The starting design is an antibody Fv modelled against an unannotated protein from an Actinomycetota bacterium, possibly a single domain of it. Its heavy chain (HC) faces a largely acidic stretch of the target, with its light chain (LC) alongside. All structures and binding effects here are computed by a predictive model, and none is measured.

Target sequence: MNADLVAAAIGGALRADSVIFLTDVDGIYRKWPDKSSIIDEISVEDLKSIENSFTDGMIPKVKAAINAIDSGAFSVRITNGTKLDAVLDALDNRGGTVVVA

Starting design: VH: EVQLQESGPSLVKPSQTLSLTCSVTGDSVTYHTWSWIRKFPGNKLEYMGYIYLSGSTNYHPSLKSRISITRDTSKNQYYLQLNSVTTEDTATYYCARRGGEYWGQGTSVTVSS VL: DIVLTQSPATLSVTPGDSVSLSCRASQSVGGYLHWYQQKSHESPRLLIKYASTLMSGIPSRFSGSGSGTDFTLSINSVETEDFGMYFCQQTKNKPKTFGGGTKLEIK

Backbone model:
């Protein structure tokens, strides 16, 4: 099991309608490593429609976000679990990429 | 720095098509979801629709029959086309990046004979 | 469509007053309610996202609270640059909708 997914699954079980995924990147990059390509916010509908355009390390993060929404979450935030400020920001609904149902 | 700038005509005659351009700098139009919003006289805001990263669109139901949002990735621009305008379409039109943090300065459009 | 009703329509105050602006949703929007400021001849500026998250660069005198259907934007000690229009927006349900706005004006 991916360690990123295990941490997020525990967080998701504690929140009724939102999930935080702690990963090794600052968010979902449209084009790695261009920081301007980090997606601020995206609907799950749009993310599904471009799912096959992602490569490498983004693929598992995209799939995990889609699965969380399909399993009942209204929103999923993807952020960098190795950075304390990013984790604290995520708990305050800031930073990373937000996928919305 | 992300910057958005609307351009297009300030006066359009009824029954014609309103066409606006949003020019994006400091970002790629293919990296985000982009929207059009308008503000009517009297300060009412309406979310008109958006273009997804995929290039597909979502439109406000009241506009669906006459709105089109498209993009040109080579020019880093996206566009609004609103057909069959009436005086009720008089508004300030804004382009914006989804998430709400980045807006253009707005362009005022009057629909009048 | 989810209707957002903002009150009061106009709020006349003196700089230094503390004020609260109300936004009520016609059905629950959870925490997916956001606040914008728009001054004359400017584009809207996002102040608060997700009911209570203050955006970077926004003064700490602004705060937001509420969930579900009833939301409040508070300004502690209004400054002269705060006068203008304030709009709430919901993003829980499509179409995304805005409230009718509250005009904050100098008394």
């Amino acid at each position: 099991m991916n360690a990123d997914l295990v941490a997020a699954a525990i967080g998701g079980a504690l929140r009724a309608d939102s999930v935080i995924f702690l990963t090794d990147v600052d968010g979902i990059y449209r084009k790695w490593p261009d920081k301007s390509s980090i997606i601020d916010e995206i609907s799950v509908e749009d993310l599904k429609s471009i799912e096959n355009s992602f490569t490498d390390g983004m693929i598992p993060k995209v799939k995990a976000a889609i699965n969380a929404i399909d399993s009942g979450a209204f929103s999923v935030r993807i952020t960098n679990g190795t950075k304390l400020d990013a984790v604290l920001d995520a708990l305050d609904n800031r930073g990373g990429t937000v996928v919305v149902a | 720095e992300v910057q958005l700038q609307e351009s297009g005509p300030s006066l359009v005659k009824p029954s014609q098509t309103l066409s606006l351009t949003c020019s994006v700098t400091g970002d790629s139009v293919t990296y985000h979801t982009w929207s059009w919003i308008r503000k009517f006289p009297g300060n009412k805001l309406e979310y008109m629709g958006y273009i997804y990263l995929s290039g597909s669109t979502n439109y406000h139901p009241s506009l669906k029959s006459r709105i089109s949002i498209t993009r040109d990735t080579s020019k880093n621009q996206y566009y609004l086309q609103l057909n069959s305008v009436t005086t009720e379409d008089t508004a300030t039109y804004y382009c914006a990046r989804r998430g709400g943090e980045y807006w253009g300065q707005g362009t005022s459009v009057t629909v009048s004979s | 469509d989810i209707v957002l009703t903002q009150s009061p329509a106009t709020l006349s105050v003196t700089p230094g007053d503390s004020v609260s602006l109300s936004c009520r949703a016609s059905q629950s929007v959870g925490g997916y309610l956001h606040w914008y400021q728009q001054k004359s001849h400017e584009s809207p500026r996002l102040l608060i996202k997700y009911a209570s998250t203050l955006m970077s660069g926004i003064p700490s005198r602004f705060s937001g609270s509420g969930s579900g259907t009833d939301f409040t934007l508070s300004i502690n000690s209004v400054e002269t640059e705060d006068f203008g229009m304030y709009f709430c927006q919901q993003t829980k349900n499509k179409p995304k909708t805005f409230g009718g706005g509250t005009k904050l004006e100098i008394k």

Numbering runs sequentially along each chain, without an antibody numbering scheme. HC Arg97 forms a salt bridge with target Asp40, while HC Arg98 and LC Lys49 pair with target Glu41. HC Tyr31 rests against target Arg30, Lys31 and Ser37, and HC Leu53 against target Ile39, Ile42, Asp46 and Ile50. LC Tyr32 and Lys92 meet target Phe74, and CDR-L2 follows target Asp92 to Arg94. Each variant is compared with the reference, the best design up to that point.

Introduced into the starting design, HC Gly99→Arg is a large predicted setback for binding. This CDR-H3 glycine only grazes target Glu41, and with arginine the model cannot place the binder reliably. A positive charge looks suited to the acidic surface, so the long side chain may simply lack room.

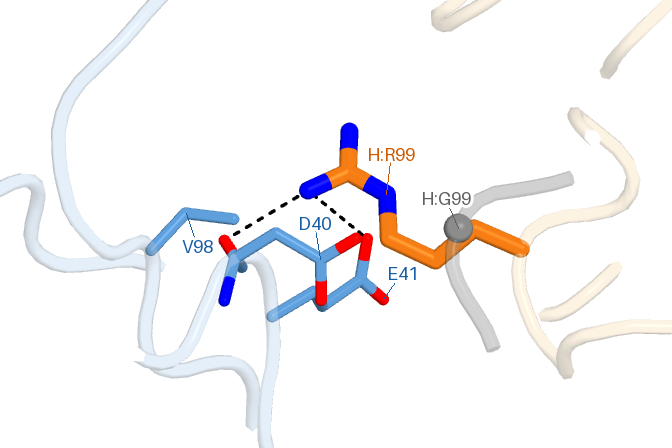
HC Gly99→Arg near target Asp40, Glu41 and Val98, with the old side chain gray, the new one orange and target residues blue. Dashes in these pictures mark polar contacts in a single prediction; the text counts only contacts that most of the models share.

The HC Thr33→Asp variant is predicted to bind less avidly than the reference. In CDR-H1, threonine hydrogen-bonds to target Asp46, whereas aspartate puts a negative charge beside that carboxylate, probably repelling it. Hydrogen bonds from HC Ser54 to target Ser49 and from LC Tyr32 to target Ser75 also disappear.

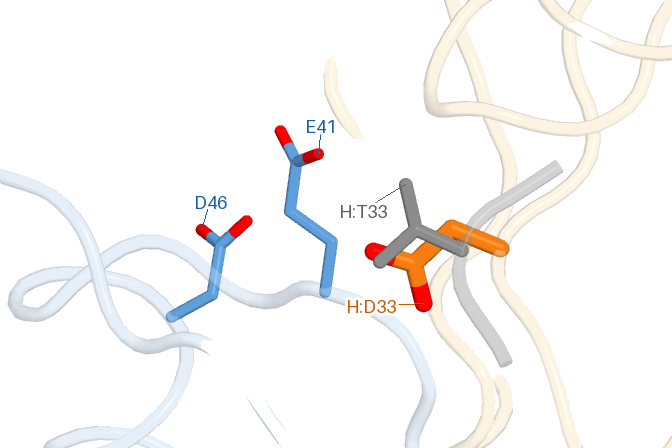
HC Thr33→Asp with target Glu41 and Asp46.

With HC Tyr31→Trp in place, predicted binding stays about the same. The larger CDR-H1 ring keeps contact with target Arg30 and Ser37 but gives up Lys31. Either aromatic seems acceptable here, and the tyrosine stays.

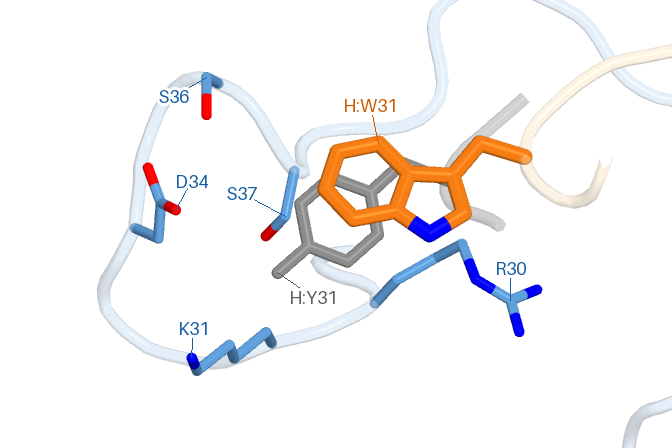
HC Tyr31→Trp with target Arg30, Lys31, Asp34, Ser36 and Ser37.

When HC Gly99→Ser goes into the binder, predicted affinity rises. Where glycine offered no side chain, serine hydrogen-bonds to target Asp40. HC His32 also gains a bond to that aspartate and LC Lys92 a salt bridge to target Asp17, though HC Thr33 releases target Asp46. A small hydroxyl apparently serves the acidic patch without crowding it. This variant becomes the reference.

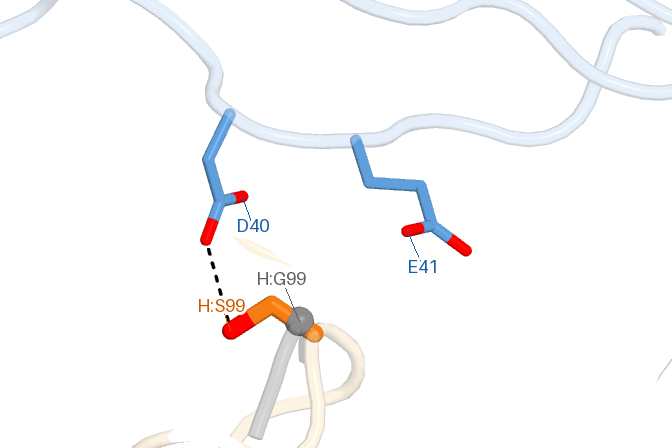
HC Gly99→Ser with target Asp40 and Glu41.

Against the new reference, HC Ser99→Pro computes as strongly negative for binding. Proline leans on target Glu41 but cannot donate serine's hydrogen bond to target Asp40. HC His32 loses its bond there too, and HC Arg98 and LC Lys49 lose their salt bridges to target Glu41. The rigid ring may distort CDR-H3.

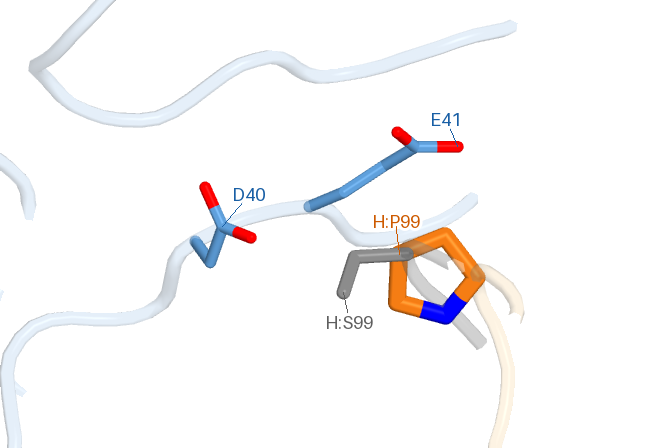
HC Ser99→Pro with target Asp40 and Glu41.

LC Tyr32→Asp is predicted to be a major setback. The CDR-L1 tyrosine lies against target Asp17, Phe74 and Ser75 and hydrogen-bonds to both polar residues; the variant has no dependable modelled placement. Aspartate removes the ring and would bring like charge near target Asp17, and either change could be responsible.

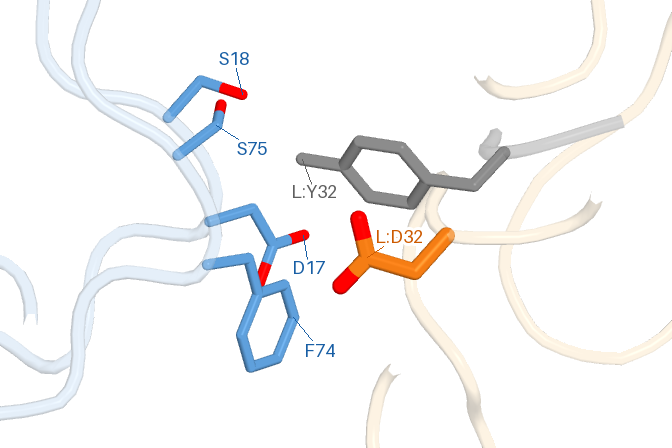
LC Tyr32→Asp with target Asp17, Ser18, Phe74 and Ser75.

The HC Arg97→Thr variant is expected to bind more weakly than the reference. Arginine's salt bridge from CDR-H3 to target Asp40 gives way to no lasting contact, presumably because threonine is short and uncharged. HC His32 also lets go of that aspartate, and HC Leu53 of target Ile39. A restored bond from HC Thr33 to target Asp46 does not make up the difference.

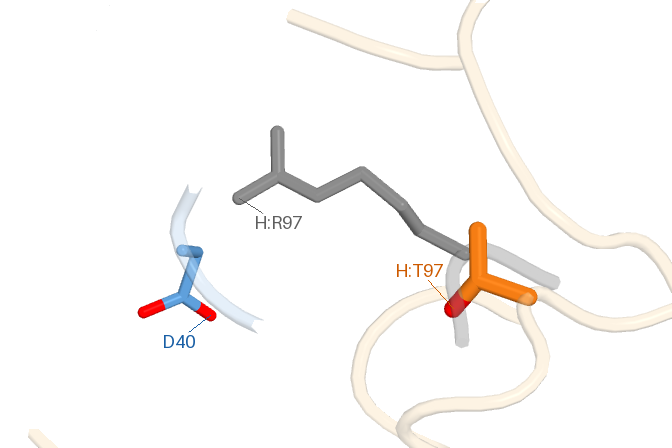
HC Arg97→Thr with target Asp40.

With HC Tyr31→Glu + LC Tyr32→Asp, modelled binding is far worse. HC Tyr31 had touched target Arg30 and Ser37 and hydrogen-bonded to target Asp34, while LC Tyr32 covered the patch around target Phe74. The model finds no convincing arrangement without them. Since the LC substitution is already very damaging alone, this says little about the glutamate.

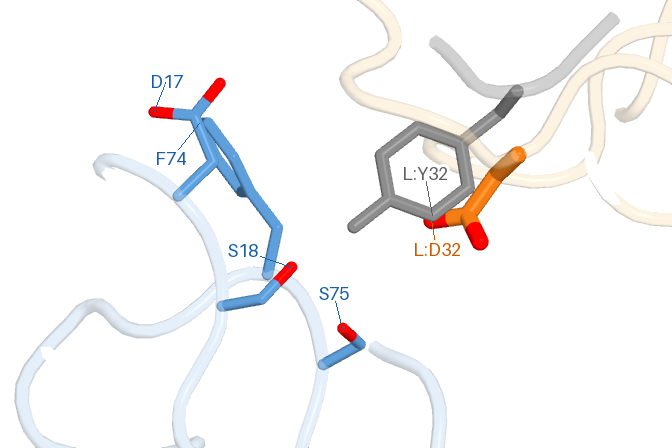
LC Tyr32→Asp, one of the paired substitutions, with target Asp17, Ser18, Phe74 and Ser75.

Putting in LC Leu54→Gln + LC Lys92→Asn makes predicted affinity fall sharply. In the reference, LC Leu54 in CDR-L2 bonds to target Arg94 through its backbone, and LC Lys92 in CDR-L3 pairs with target Asp17 while lying against Phe74. The variant's position is uncertain. Glutamine could keep a backbone bond, whereas asparagine cannot form a salt bridge, which makes the lysine loss the likelier cause, though the pair cannot be separated.

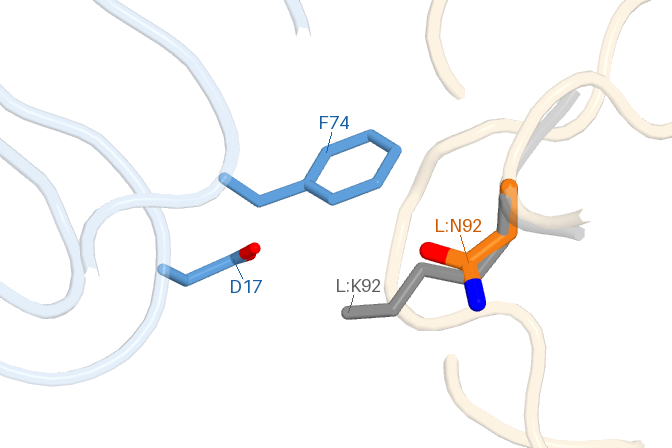
LC Lys92→Asn with target Asp17 and Phe74, the variant laid onto the earlier design's pose.

The computed outcome for HC Ser99→Leu + LC Tyr50→Phe is heavily negative. The serine had bonded to target Asp40 and the CDR-L2 tyrosine had rested on target Asn93; both hydroxyls go, and no trustworthy complex emerges. Trouble from leucine would fit the arginine and proline results at HC position 99, but phenylalanine may contribute.

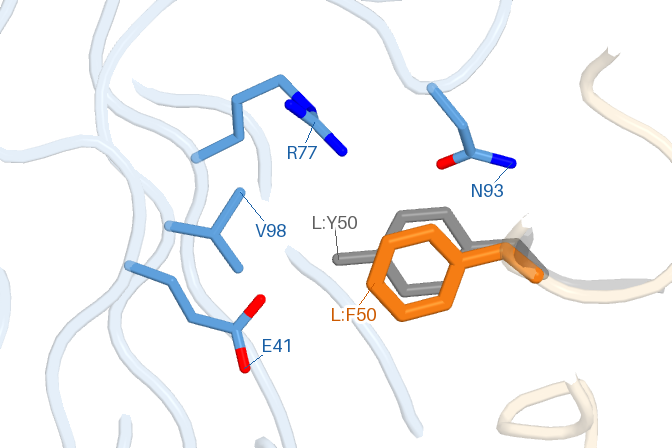
LC Tyr50→Phe with target Glu41, Arg77, Asn93 and Val98, the variant laid onto the earlier design's pose.

Introducing HC His32→Arg brings a predicted improvement in binding. The CDR-H1 histidine's bond to target Asp40 is exchanged for hydrogen bonds to the backbone of target Ser36 and Ile38. Arginine's reach and multiple donors plausibly suit these carbonyls. HC Glu101 also no longer sits close to the like charge of target Asp40, which may help. This variant becomes the reference.

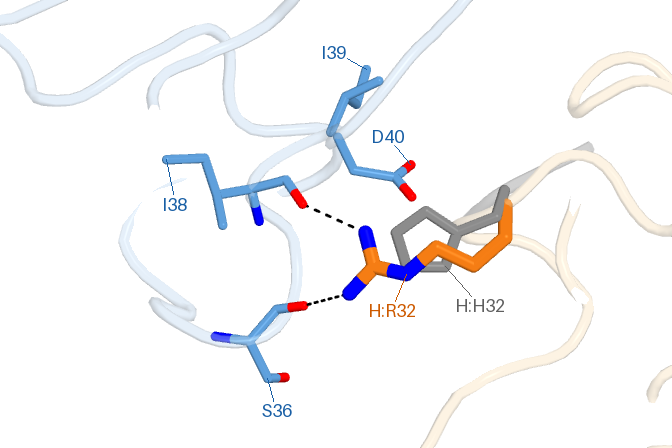
HC His32→Arg with target Ser36, Ile38, Ile39 and Asp40.

The LC Lys92→Phe variant is predicted to bind far less avidly than the reference. Lysine engages both target Asp17 and Phe74, whereas phenylalanine holds neither, despite the prospect of ring stacking. LC Tyr32 also loses its bond to target Ser75. The site seems to prefer a flexible chain with a positive tip.

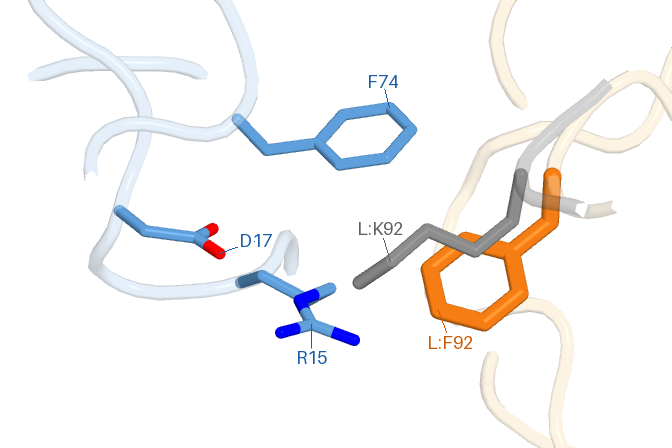
LC Lys92→Phe with target Arg15, Asp17 and Phe74.

Carrying HC Tyr31→Ile + HC Tyr52→Thr, the binder is predicted to bind worse. Isoleucine retains target Arg30 and Ser37 but loses tyrosine's contacts with Lys31 and Ser36 and its hydrogen bond to Asp34. In CDR-H2, threonine keeps the contact with target Asp46 and adds a hydrogen bond, and HC Arg32 gains a salt bridge to target Asp40. The smaller footprint at HC position 31 may outweigh those gains, although neither substitution is tested alone.

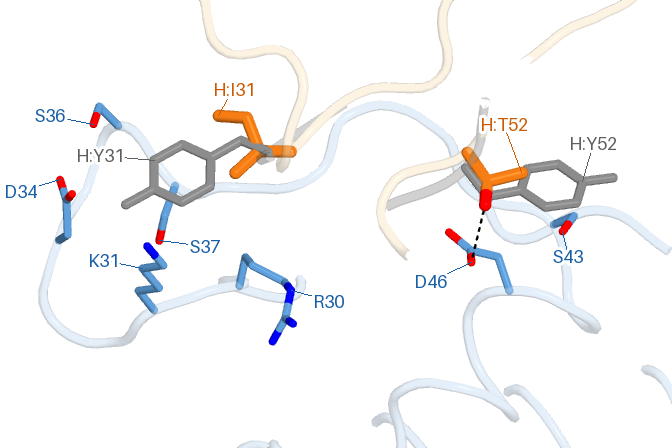
HC Tyr31→Ile + HC Tyr52→Thr with target Arg30, Lys31, Asp34, Ser36, Ser37, Ser43 and Asp46.

When LC Ser52→Glu is added, predicted affinity holds about level. This CDR-L2 serine has no consistent target contact, and glutamate only brushes target Gly12 and Ala13. LC Tyr32 and Tyr50 pick up target Leu14 without evident benefit. The position looks peripheral, and serine is kept.

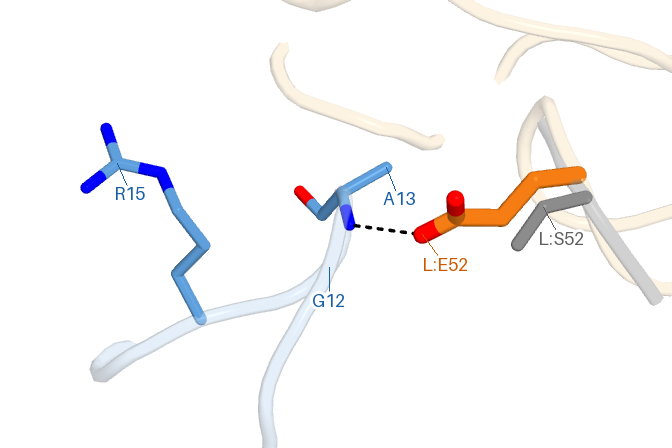
LC Ser52→Glu with target Gly12, Ala13 and Arg15.

Computed against the reference, HC Tyr52→Asn + HC Arg98→Tyr is positive for binding. Asparagine sits against target Asp46 as the tyrosine did. In CDR-H3, the salt bridge to target Glu41 is replaced by a ring lying against that residue, which LC Lys49 still pairs with. Covering the glutamate may be worth more than a second positive partner, but neither substitution can be credited individually. Both pass into the new reference.

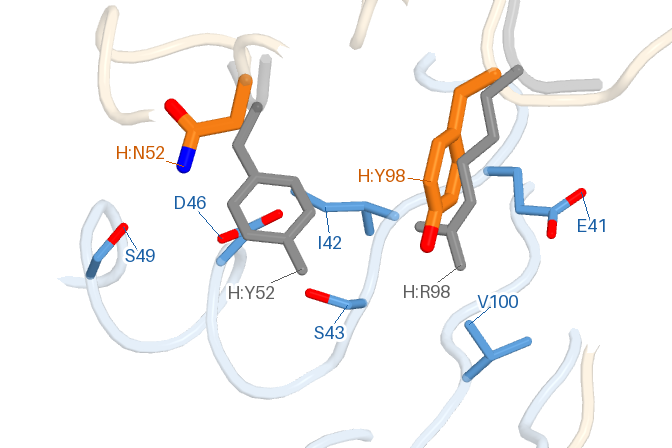
HC Tyr52→Asn + HC Arg98→Tyr with target Glu41, Ile42, Ser43, Asp46, Ser49 and Val100.

LC Gly31→Ser is a predicted setback for binding. Neither residue at this CDR-L1 position makes sustained contact with the target, though LC Thr53 loses its contact with target Asn93. The contacts do not really explain the result; the loop may need glycine's backbone freedom.

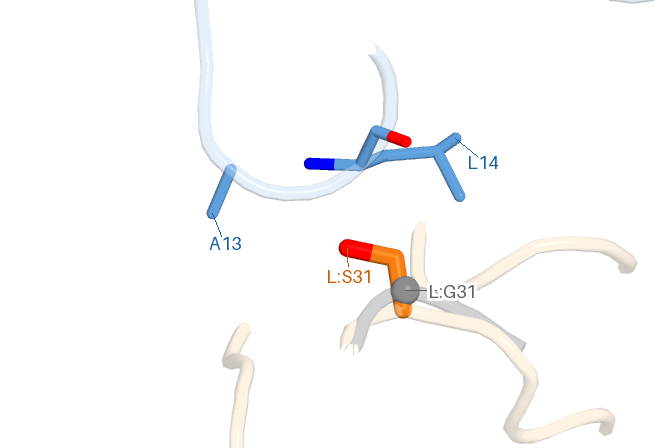
LC Gly31→Ser with target Ala13 and Leu14.

The HC Tyr98→Val variant is predicted to bind less well than the reference. Valine hardly reaches target Glu41, which tyrosine covered. HC Leu53 loses target Ile42, LC Thr53 loses its bond to the backbone of target Asp92, and LC Tyr32 trades its bond to target Ser75 for other contacts. Since arginine also engaged the glutamate, side-chain reach seems to matter here.

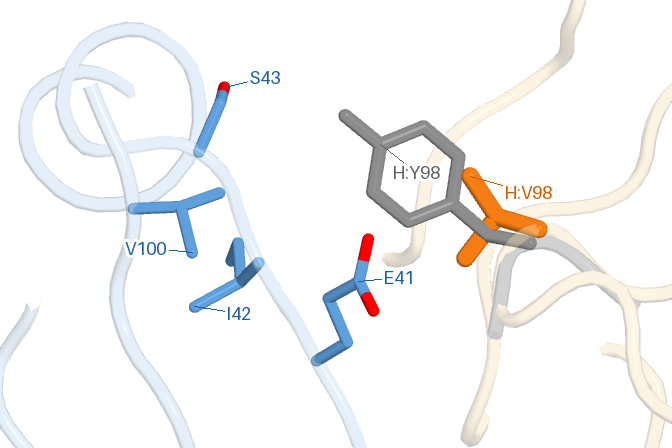
HC Tyr98→Val with target Glu41, Ile42, Ser43 and Val100.

The best design overall carries HC His32→Arg + Tyr52→Asn + Arg98→Tyr + Gly99→Ser, with the LC unchanged. It is predicted to bind far better than the starting design, and its interface is modelled with confidence.

Final design: VH: EVQLQESGPSLVKPSQTLSLTCSVTGDSVTYRTWSWIRKFPGNKLEYMGYINLSGSTNYHPSLKSRISITRDTSKNQYYLQLNSVTTEDTATYYCARYSGEYWGQGTSVTVSS VL: DIVLTQSPATLSVTPGDSVSLSCRASQSVGGYLHWYQQKSHESPRLLIKYASTLMSGIPSRFSGSGSGTDFTLSINSVETEDFGMYFCQQTKNKPKTFGGGTKLEIK

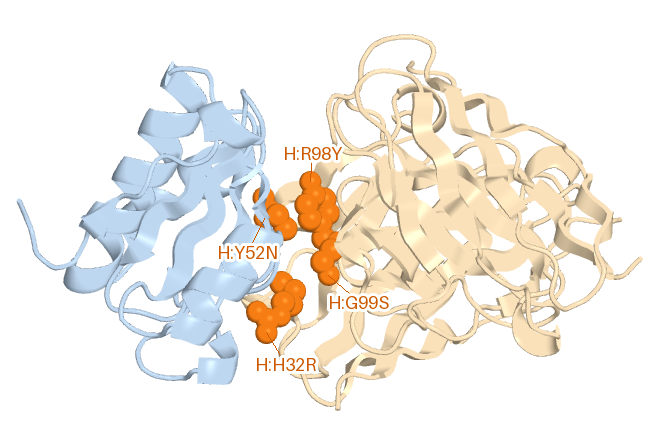
The whole final complex, with the target pale blue, the binder pale orange and side chains that differ from the start as orange spheres.

The predictions favor an interface centered on target Asp40 and Glu41. Asp40 calls for a positive partner at HC position 97 and a small hydrogen-bond donor, serine, at HC position 99. Glu41 is best served by a large side chain at HC position 98, preferably tyrosine alongside HC Asn52, with LC Lys49 supplying the charge. Nearby, the model prefers arginine at HC position 32 to reach the target backbone and accepts tyrosine or tryptophan at HC position 31. On the other flank it favors LC Tyr32 and Lys92 around target Asp17, Phe74 and Ser75, and glycine at LC position 31. The hydrophobic contact of HC Leu53 with the target's isoleucines persists but is untested.

The predictions argue against acidic side chains facing target Asp17 or Asp46, bulk or proline at HC position 99, short side chains at HC positions 97 and 98, and phenylalanine at LC position 92.